The target is DICTH_1339, a putative regulatory protein from Dictyoglomus thermophilum. The site is a largely hydrophobic patch of β-strands, bordered by helices and by loops carrying acidic residues.

Target sequence: MKLVNIGFGNMVVSSRIVAIISPDSAPIKRFLSDAKTRNELIDATYGRKTRAVLVLDSGHIVLSALHPETIAARIEGGDKEEESY

The starting design, a 93-residue minibinder: MNPIFNTKAVGKDLLIVAIGGLLLVYLKLDHAEEFSIKELRERIEILKVALEQSRKYDSPRVYRVMKRILEGLIEWLEEIIEEKKRTGKDNNQ

The two are predicted to dock like this:
Amino acid sequence: MKLVNIGFGNMVVSSRIVAIISPDSAPIKRFLSDAKTRNELIDATYGRKTRAVLVLDSGHIVLSALHPETIAARIEGGDKEEESY
Amino acid sequence: MNPIFNTKAVGKDLLIVAIGGLLLVYLKLDHAEEFSIKELRERIEILKVALEQSRKYDSPRVYRVMKRILEGLIEWLEEIIEEKKRTGKDNNQ
Repeated sequence: MKLVNIGFGNMVVSSRIVAIISPDSAPIKRFLSDAKTRNELIDATYGRKTRAVLVLDSGHIVLSALHPETIAARIEGGDKEEESY
Repeated sequence: MNPIFNTKAVGKDLLIVAIGGLLLVYLKLDHAEEFSIKELRERIEILKVALEQSRKYDSPRVYRVMKRILEGLIEWLEEIIEEKKRTGKDNNQ
């Protein structure tokens, strides 16, 4: 089991992450608006700009202020020292 | 397994990262109209593969979420291709 810090000490088990997606395209922005309406969003940005959208194996969508490549690197590295904000 | 963090700096492609055995590819599509028809088709194929891989999850909820995302992106890219065909030029000109 590997815990991944997705910002501000919020931890997610890496095996529960299905996808990491950039929110920068119009279809994804529409998807996120829709997901908000469906009460499917977990906002872990703490007011910062959303940089990554995570899909969990529960179907929930987690918003993170970390870049997708940062989250991916933490999945690879595991217990690396925290670099939260 | 040696998971791939692909920092392939394709600039504006959507980033999708593989976790465990699920293969995902970096794609950032916010400037997709700047790609050629060939490049757009390549990205559609990657998205279709990701959609098929999402069927491996037991949860219908997960598949429904991934389907909404991936089909939305595919449809959007197909619309861009159709517009380029209607205007008569591949966009690397």

All structures and binding effects here were computed, not measured, and may be mistaken.

The binder initially relied on its third helix, where V62, V65, M66, I69, L73 and W76 covered a surface running from target V18 and V55 across F31 to P27. Each variant was made from, and compared with, the working design, meaning the best one so far. Mutations always refer to the binder.

## Variant 1: R68D, G72M

R68D with G72M gave a predicted loss and was dropped. On the third helix, M72 reached target P27 and F31, but D68 gave up the arginine's packing against F31 and its salt bridge to target E40. The added bulk probably could not make up for that.

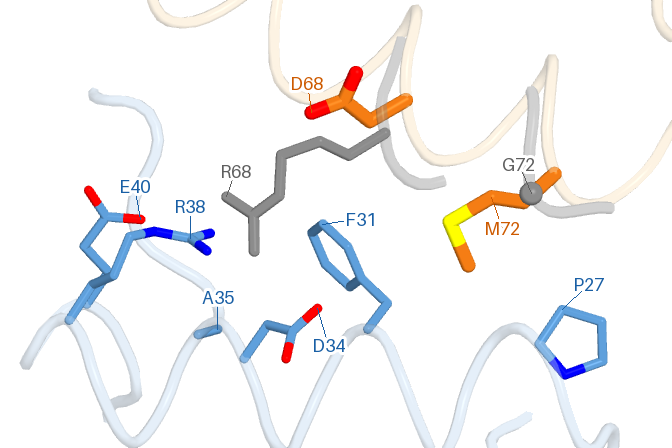
R68D and G72M near target P27, F31 and E40, with old side chains gray, new ones orange and target residues blue. In every panel, a dashed line is a polar contact in that particular model; the discussion ignores those that don't recur across predictions.

## Variant 2: P3I, D13P, I16K, D58L

P3I, D13P, I16K and D58L left predicted binding about the same and were not kept. In a shifted pose, K16 on the first helix paired with target E76, and loop residue L58 met target V18. Binder Y57, R61 and V65 lost contacts, perhaps cancelling those additions.

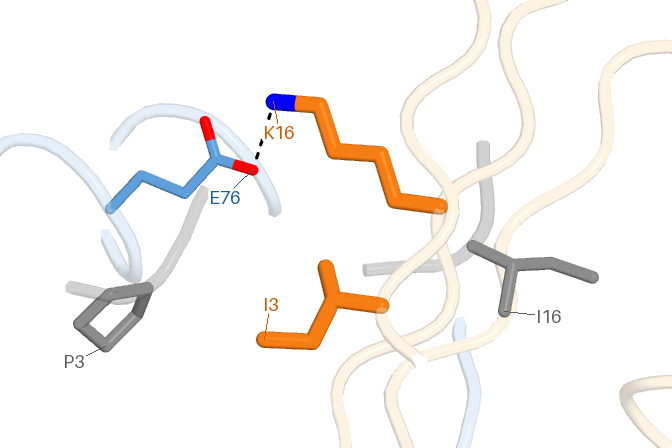
I16K and P3I with target E76, the old binder overlaid on the new pose.

## Variant 3: Y26K

Y26K was favored by the calculation and entered the working design. The tyrosine, on the binder's second strand, had no stable partner, whereas the lysine formed a salt bridge with target E76. A flexible positive side chain plausibly suited this acidic spot.

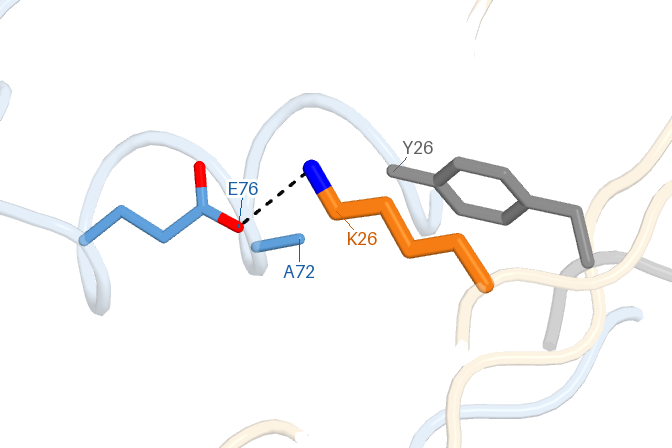
Y26K beside target A72 and E76.

## Variant 4: I16A

Predicted binding was weaker with I16A, so isoleucine stayed. In the working design, I16 lay against target P68 and A72 and made a backbone hydrogen bond to target I20. Alanine kept none of this, the binder moved, and the K26 salt bridge broke. The larger side chain may have been holding the backbone in place.

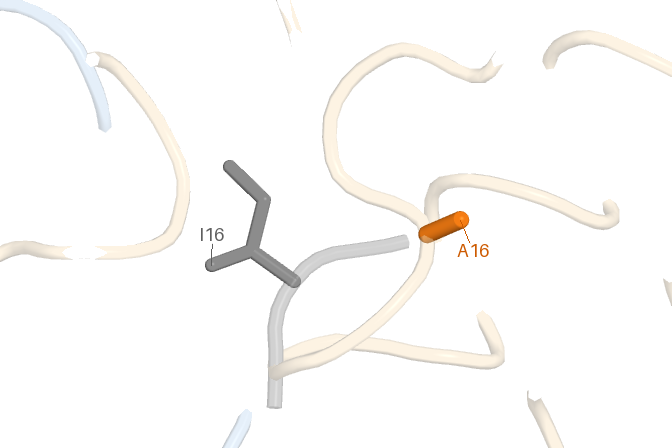
I16A, with the old binder superposed on the new pose.

## Variant 5: L15A, I16K, A18G, L22P

The calculation disfavored L15A, I16K, A18G and L22P together, and they were discarded. In and just after the first helix, the binder lost L15's packing on target I21, the I16 contacts, and A18's backbone bond to target V18. The pose changed, and new contacts near the binder's N-terminus apparently did not compensate.

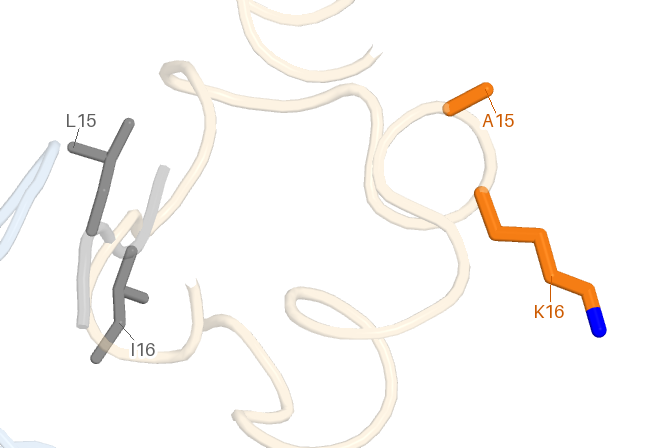
I16K and L15A, with the old binder laid over the new pose.

## Variant 6: K8Q, I16K, A18G

K8Q, I16K and A18G made little predicted difference, leaving the working design as it was. The I16 contacts vanished again, but the repositioned binder made backbone bonds from G18 to target E76 and from G20 and L22 to target V18. One arrangement seems to have been traded for a comparable one.

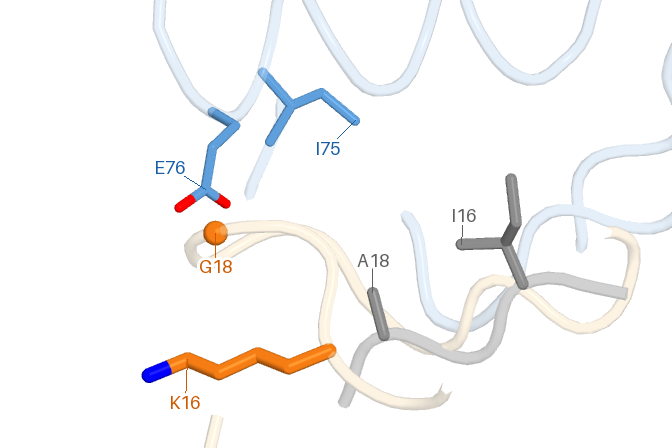
I16K and A18G near target I75 and E76, the old binder overlaid on the new pose.

## Variant 7: L22P, D58Q

The loop mutations L22P and D58Q brought a predicted gain and were carried forward. Unlike the aspartate, Q58 rested on target V18, which binder Y57 released. Binder L14 also reached target P68. Position 22 had no lasting contact before or after. Removing a charge beside a hydrophobic patch may have helped, as may stiffening a loop with proline, but the effects were not separated.

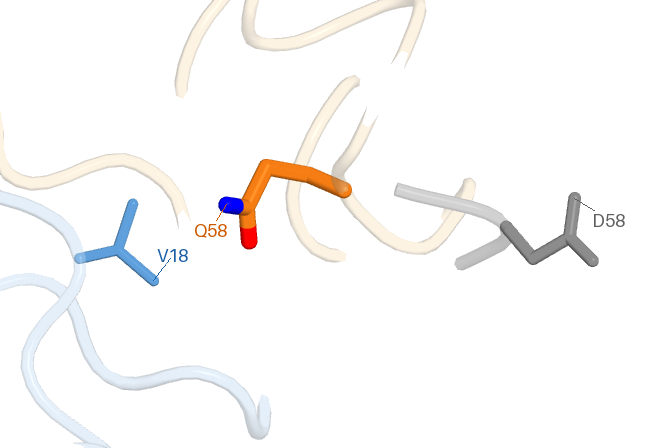
D58Q beside target V18, the old binder superposed on the new pose.

## Variant 8: N2I, P3I, V62T

With N2I, P3I and V62T, predicted binding was slightly stronger, and all were adopted. The pose shifted to pair the binder's first strand with the target, I2 making backbone bonds to target S22 and I4 to target I20. Positions 2 and 3 had been unengaged; now I2 covered target P68 and E69, and I3 met target I21.

On the third helix, T62 exchanged the valine's contact with target V18 for hydrogen bonds to the backbone of target D57 and G59. Isoleucine suits strands, and threonine adds a hydroxyl at valine's size, so either change could have contributed. Binder L14 and L15 lost their packing, which may have kept the gain small.

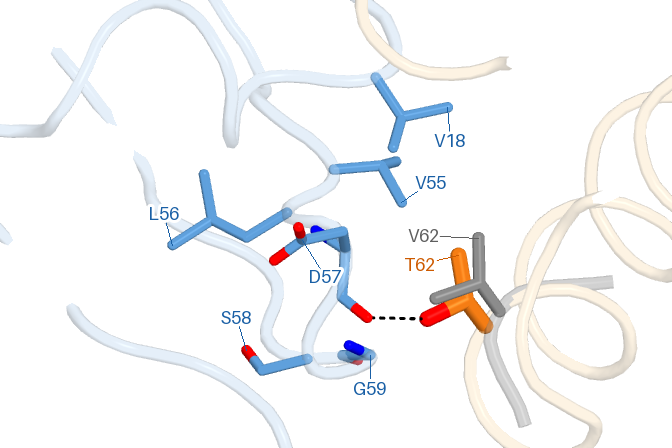
V62T among target V18, D57, S58 and G59.

## Variant 9: I2Q, T62S, L73W

I2Q, T62S and L73W were disfavored by the calculation and set aside. W73 extended the leucine's contact with target I28 to I21, S25 and P27. However, the binder shifted, its first strand lost the pairing with target I20 and S22, and S62 lacked the threonine's hydrogen bonds. A hydroxyl alone was seemingly insufficient in this combination.

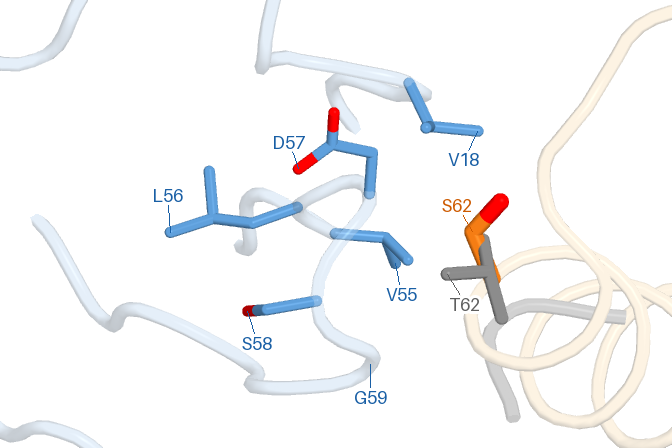
T62S near target V18, D57 and G59.

## Variant 10: A9L, Q58K

A predicted loss followed A9L and Q58K, and neither loop mutation was retained. L9 preserved the alanine's contact with target V18 and added target R16, while K58 lost the glutamine's hold on V18. Binder N6 also lost its bond to target S14. Other contacts formed, so the cause is unclear.

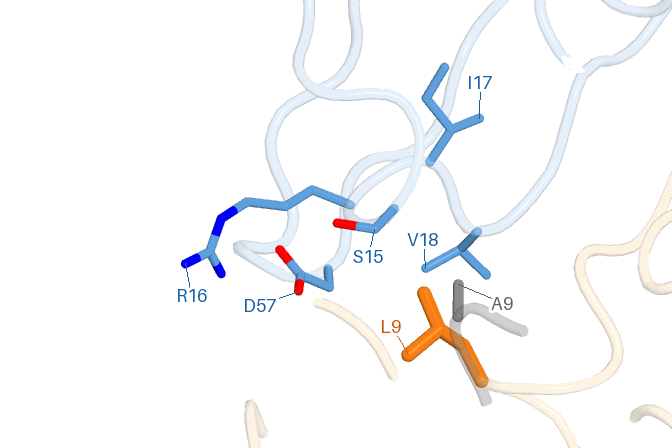
A9L beside target R16, V18 and D57.

## Variant 11: L24M, Q58Y, G72Y

L24M, Q58Y and G72Y weakened predicted binding and went no further. Where glycine had only grazed target P27, Y72 engaged P27, R30, F31 and D34, and Y58 stayed on target V18. But M24, on the second strand, lost the leucine's packing with target A72 and I75, and binder I2 left its site as the pose moved. As in variant 1, filling position 72 did not offset losses elsewhere.

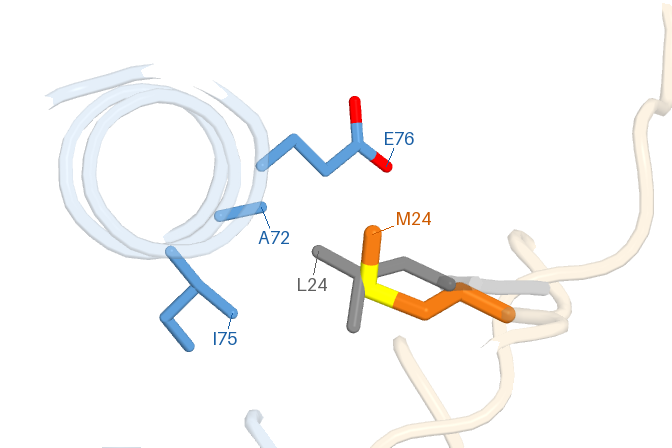
L24M with target A72, I75 and E76.

## Variant 12: N6Y, Q58Y, R61H, T62N

N6Y, Q58Y, R61H and T62N produced a large predicted loss and were rejected. Binder N6 had hydrogen-bonded to the target backbone at S14, I17 and V18, as had R61 and T62 along the target's D57–G59 loop. The variant could not be placed reliably, so disruption of these anchors is only a possible explanation.

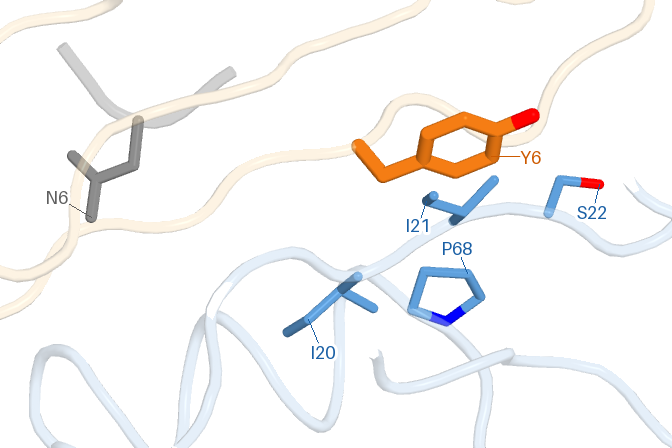
N6Y with target I20, I21, S22 and P68, the old binder overlaid on the new pose.

## Variant 13: L24Q, W76A

Predicted binding was far weaker with L24Q and W76A, and the working design stood. Q24 still touched target A72 and I75 and added hydrogen bonds, while A76 kept target P27 but lost S25. The pose shifted and displaced binder I2. Burying a polar amide and removing a broad aromatic surface could both have been costly.

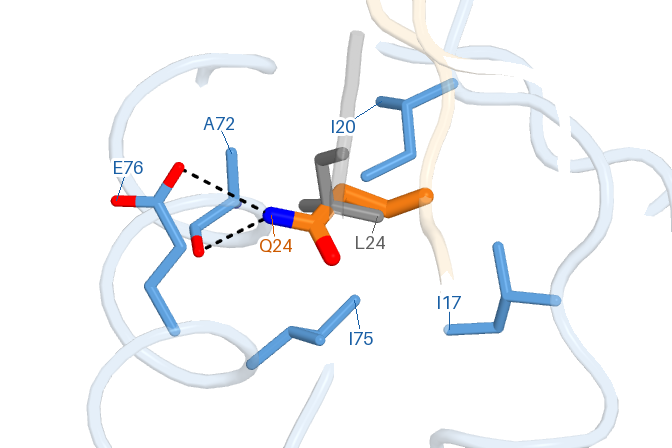
L24Q among target I20, A72, I75 and E76, the old binder laid over the new pose.

## Variant 14: M1Y, I4T

M1Y with I4T was slightly disfavored by the calculation and was not taken up. M1 had touched target S25, while I4 had bonded to target I20 and leaned on P68. Neither replacement held a contact. In the altered pose, binder K12 and D13 made backbone bonds to target E69, possibly softening the loss.

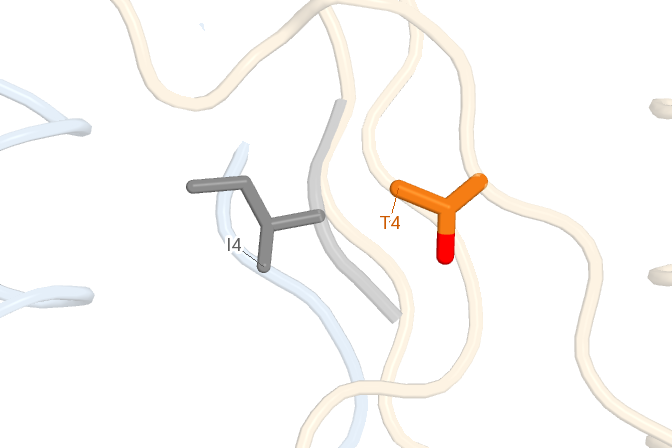
I4T, with the old binder superposed on the new pose.

## Variant 15: M1I, I4W, L24H, L73Y

The combination M1I, I4W, L24H and L73Y came out as a predicted loss and was dropped. As the binder moved, positions 1 and 24 disengaged, W4 traded the strand pairing for target A72, and Y73 left target I28 for S25 and P27. Tryptophan may have been too bulky for the isoleucine's place, though it was not tested alone.

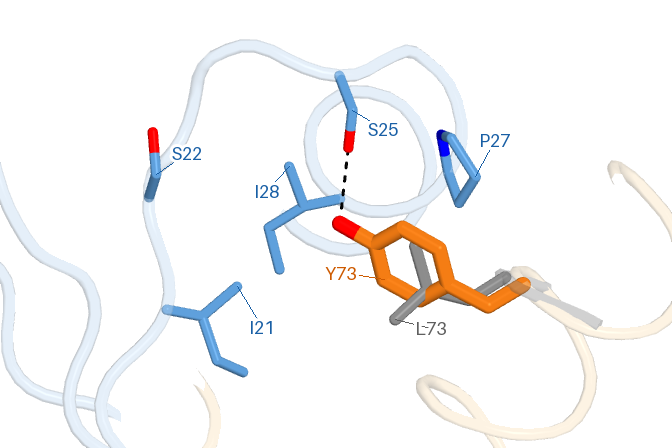
L73Y near target S25, P27 and I28.

## Variant 16: A9K

A9K weakened predicted binding, so the working design was unchanged. The alanine had sat against target V18, whereas the lysine only brushed target E69, in a different pose that pulled binder I2 from target S22 and P68. The loss probably reflected that rearrangement, although the contacts do not show why it happened.

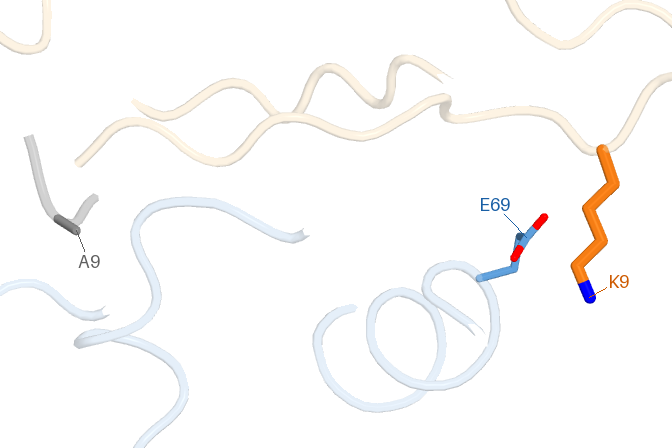
A9K with target E69, the old binder overlaid on the new pose.

## Variant 17: A9K, I16K, R55K, N92H

A9K, I16K, R55K and N92H together gave a predicted gain and were kept. This time the pose held. K9 retained the contact with target V18 and formed a salt bridge with target D57, a sensible fit for a hydrocarbon chain with a charged tip. Binder M1 also reached target I21 and I28.

Binder positions 16, 55 and 92 had no stable target contact before or after. Since A9K alone was disfavored, the gain depended on at least one of these other mutations, for reasons the contacts do not reveal.

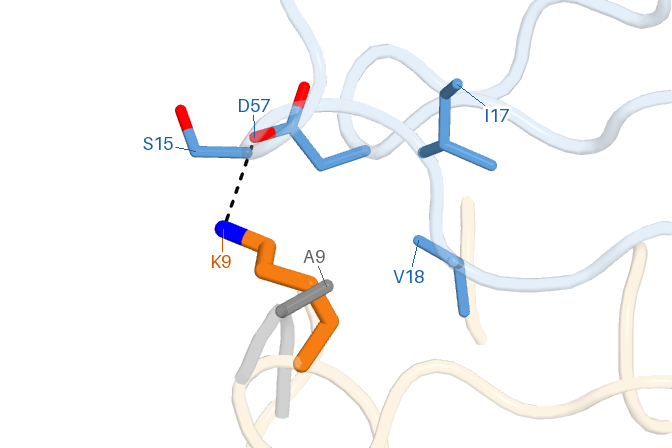
A9K beside target V18 and D57.

## The resulting design

Variant 17 was the best overall, with far stronger predicted binding than the start. It carried N2I, P3I, A9K, I16K, L22P, Y26K, R55K, D58Q, V62T and N92H.

Its sequence: MIIIFNTKKVGKDLLKVAIGGPLLVKLKLDHAEEFSIKELRERIEILKVALEQSKKYQSPRTYRVMKRILEGLIEWLEEIIEEKKRTGKDNHQ

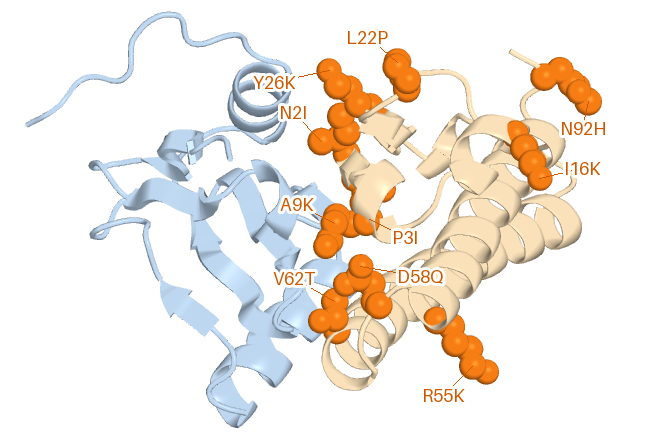
The final complex, with the target pale blue, the binder pale orange and side chains that differ from the start as orange spheres.

The predictions favored a binder that held this target with both a strand and a helix. The strand paired with the target backbone at V18, I20 and S22, using isoleucines at binder positions 2 to 4 and asparagine at 6. The helix laid hydrophobic V65, M66, I69, L73 and W76 over the patch around target V55, F31 and I28, while binder L24 covered target A72 and I75.

At the rim, the calculation favored designs whose polar side chains had specific partners: T62 with the target's D57–G59 backbone, R68 with target E40, and K9 with target D57, the last only alongside its companion mutations. Such contacts depended on context, since those made earlier by binder K26 and Q58 were absent from the final interface.

The predictions argued against combinations that unseated the first strand, made position 24 polar, trimmed W76 or reversed the charge at 68, although none of these substitutions was tested alone. Larger residues at binder 72 or 73 added local contacts, but never delivered a predicted gain in variants that also gave up existing anchors.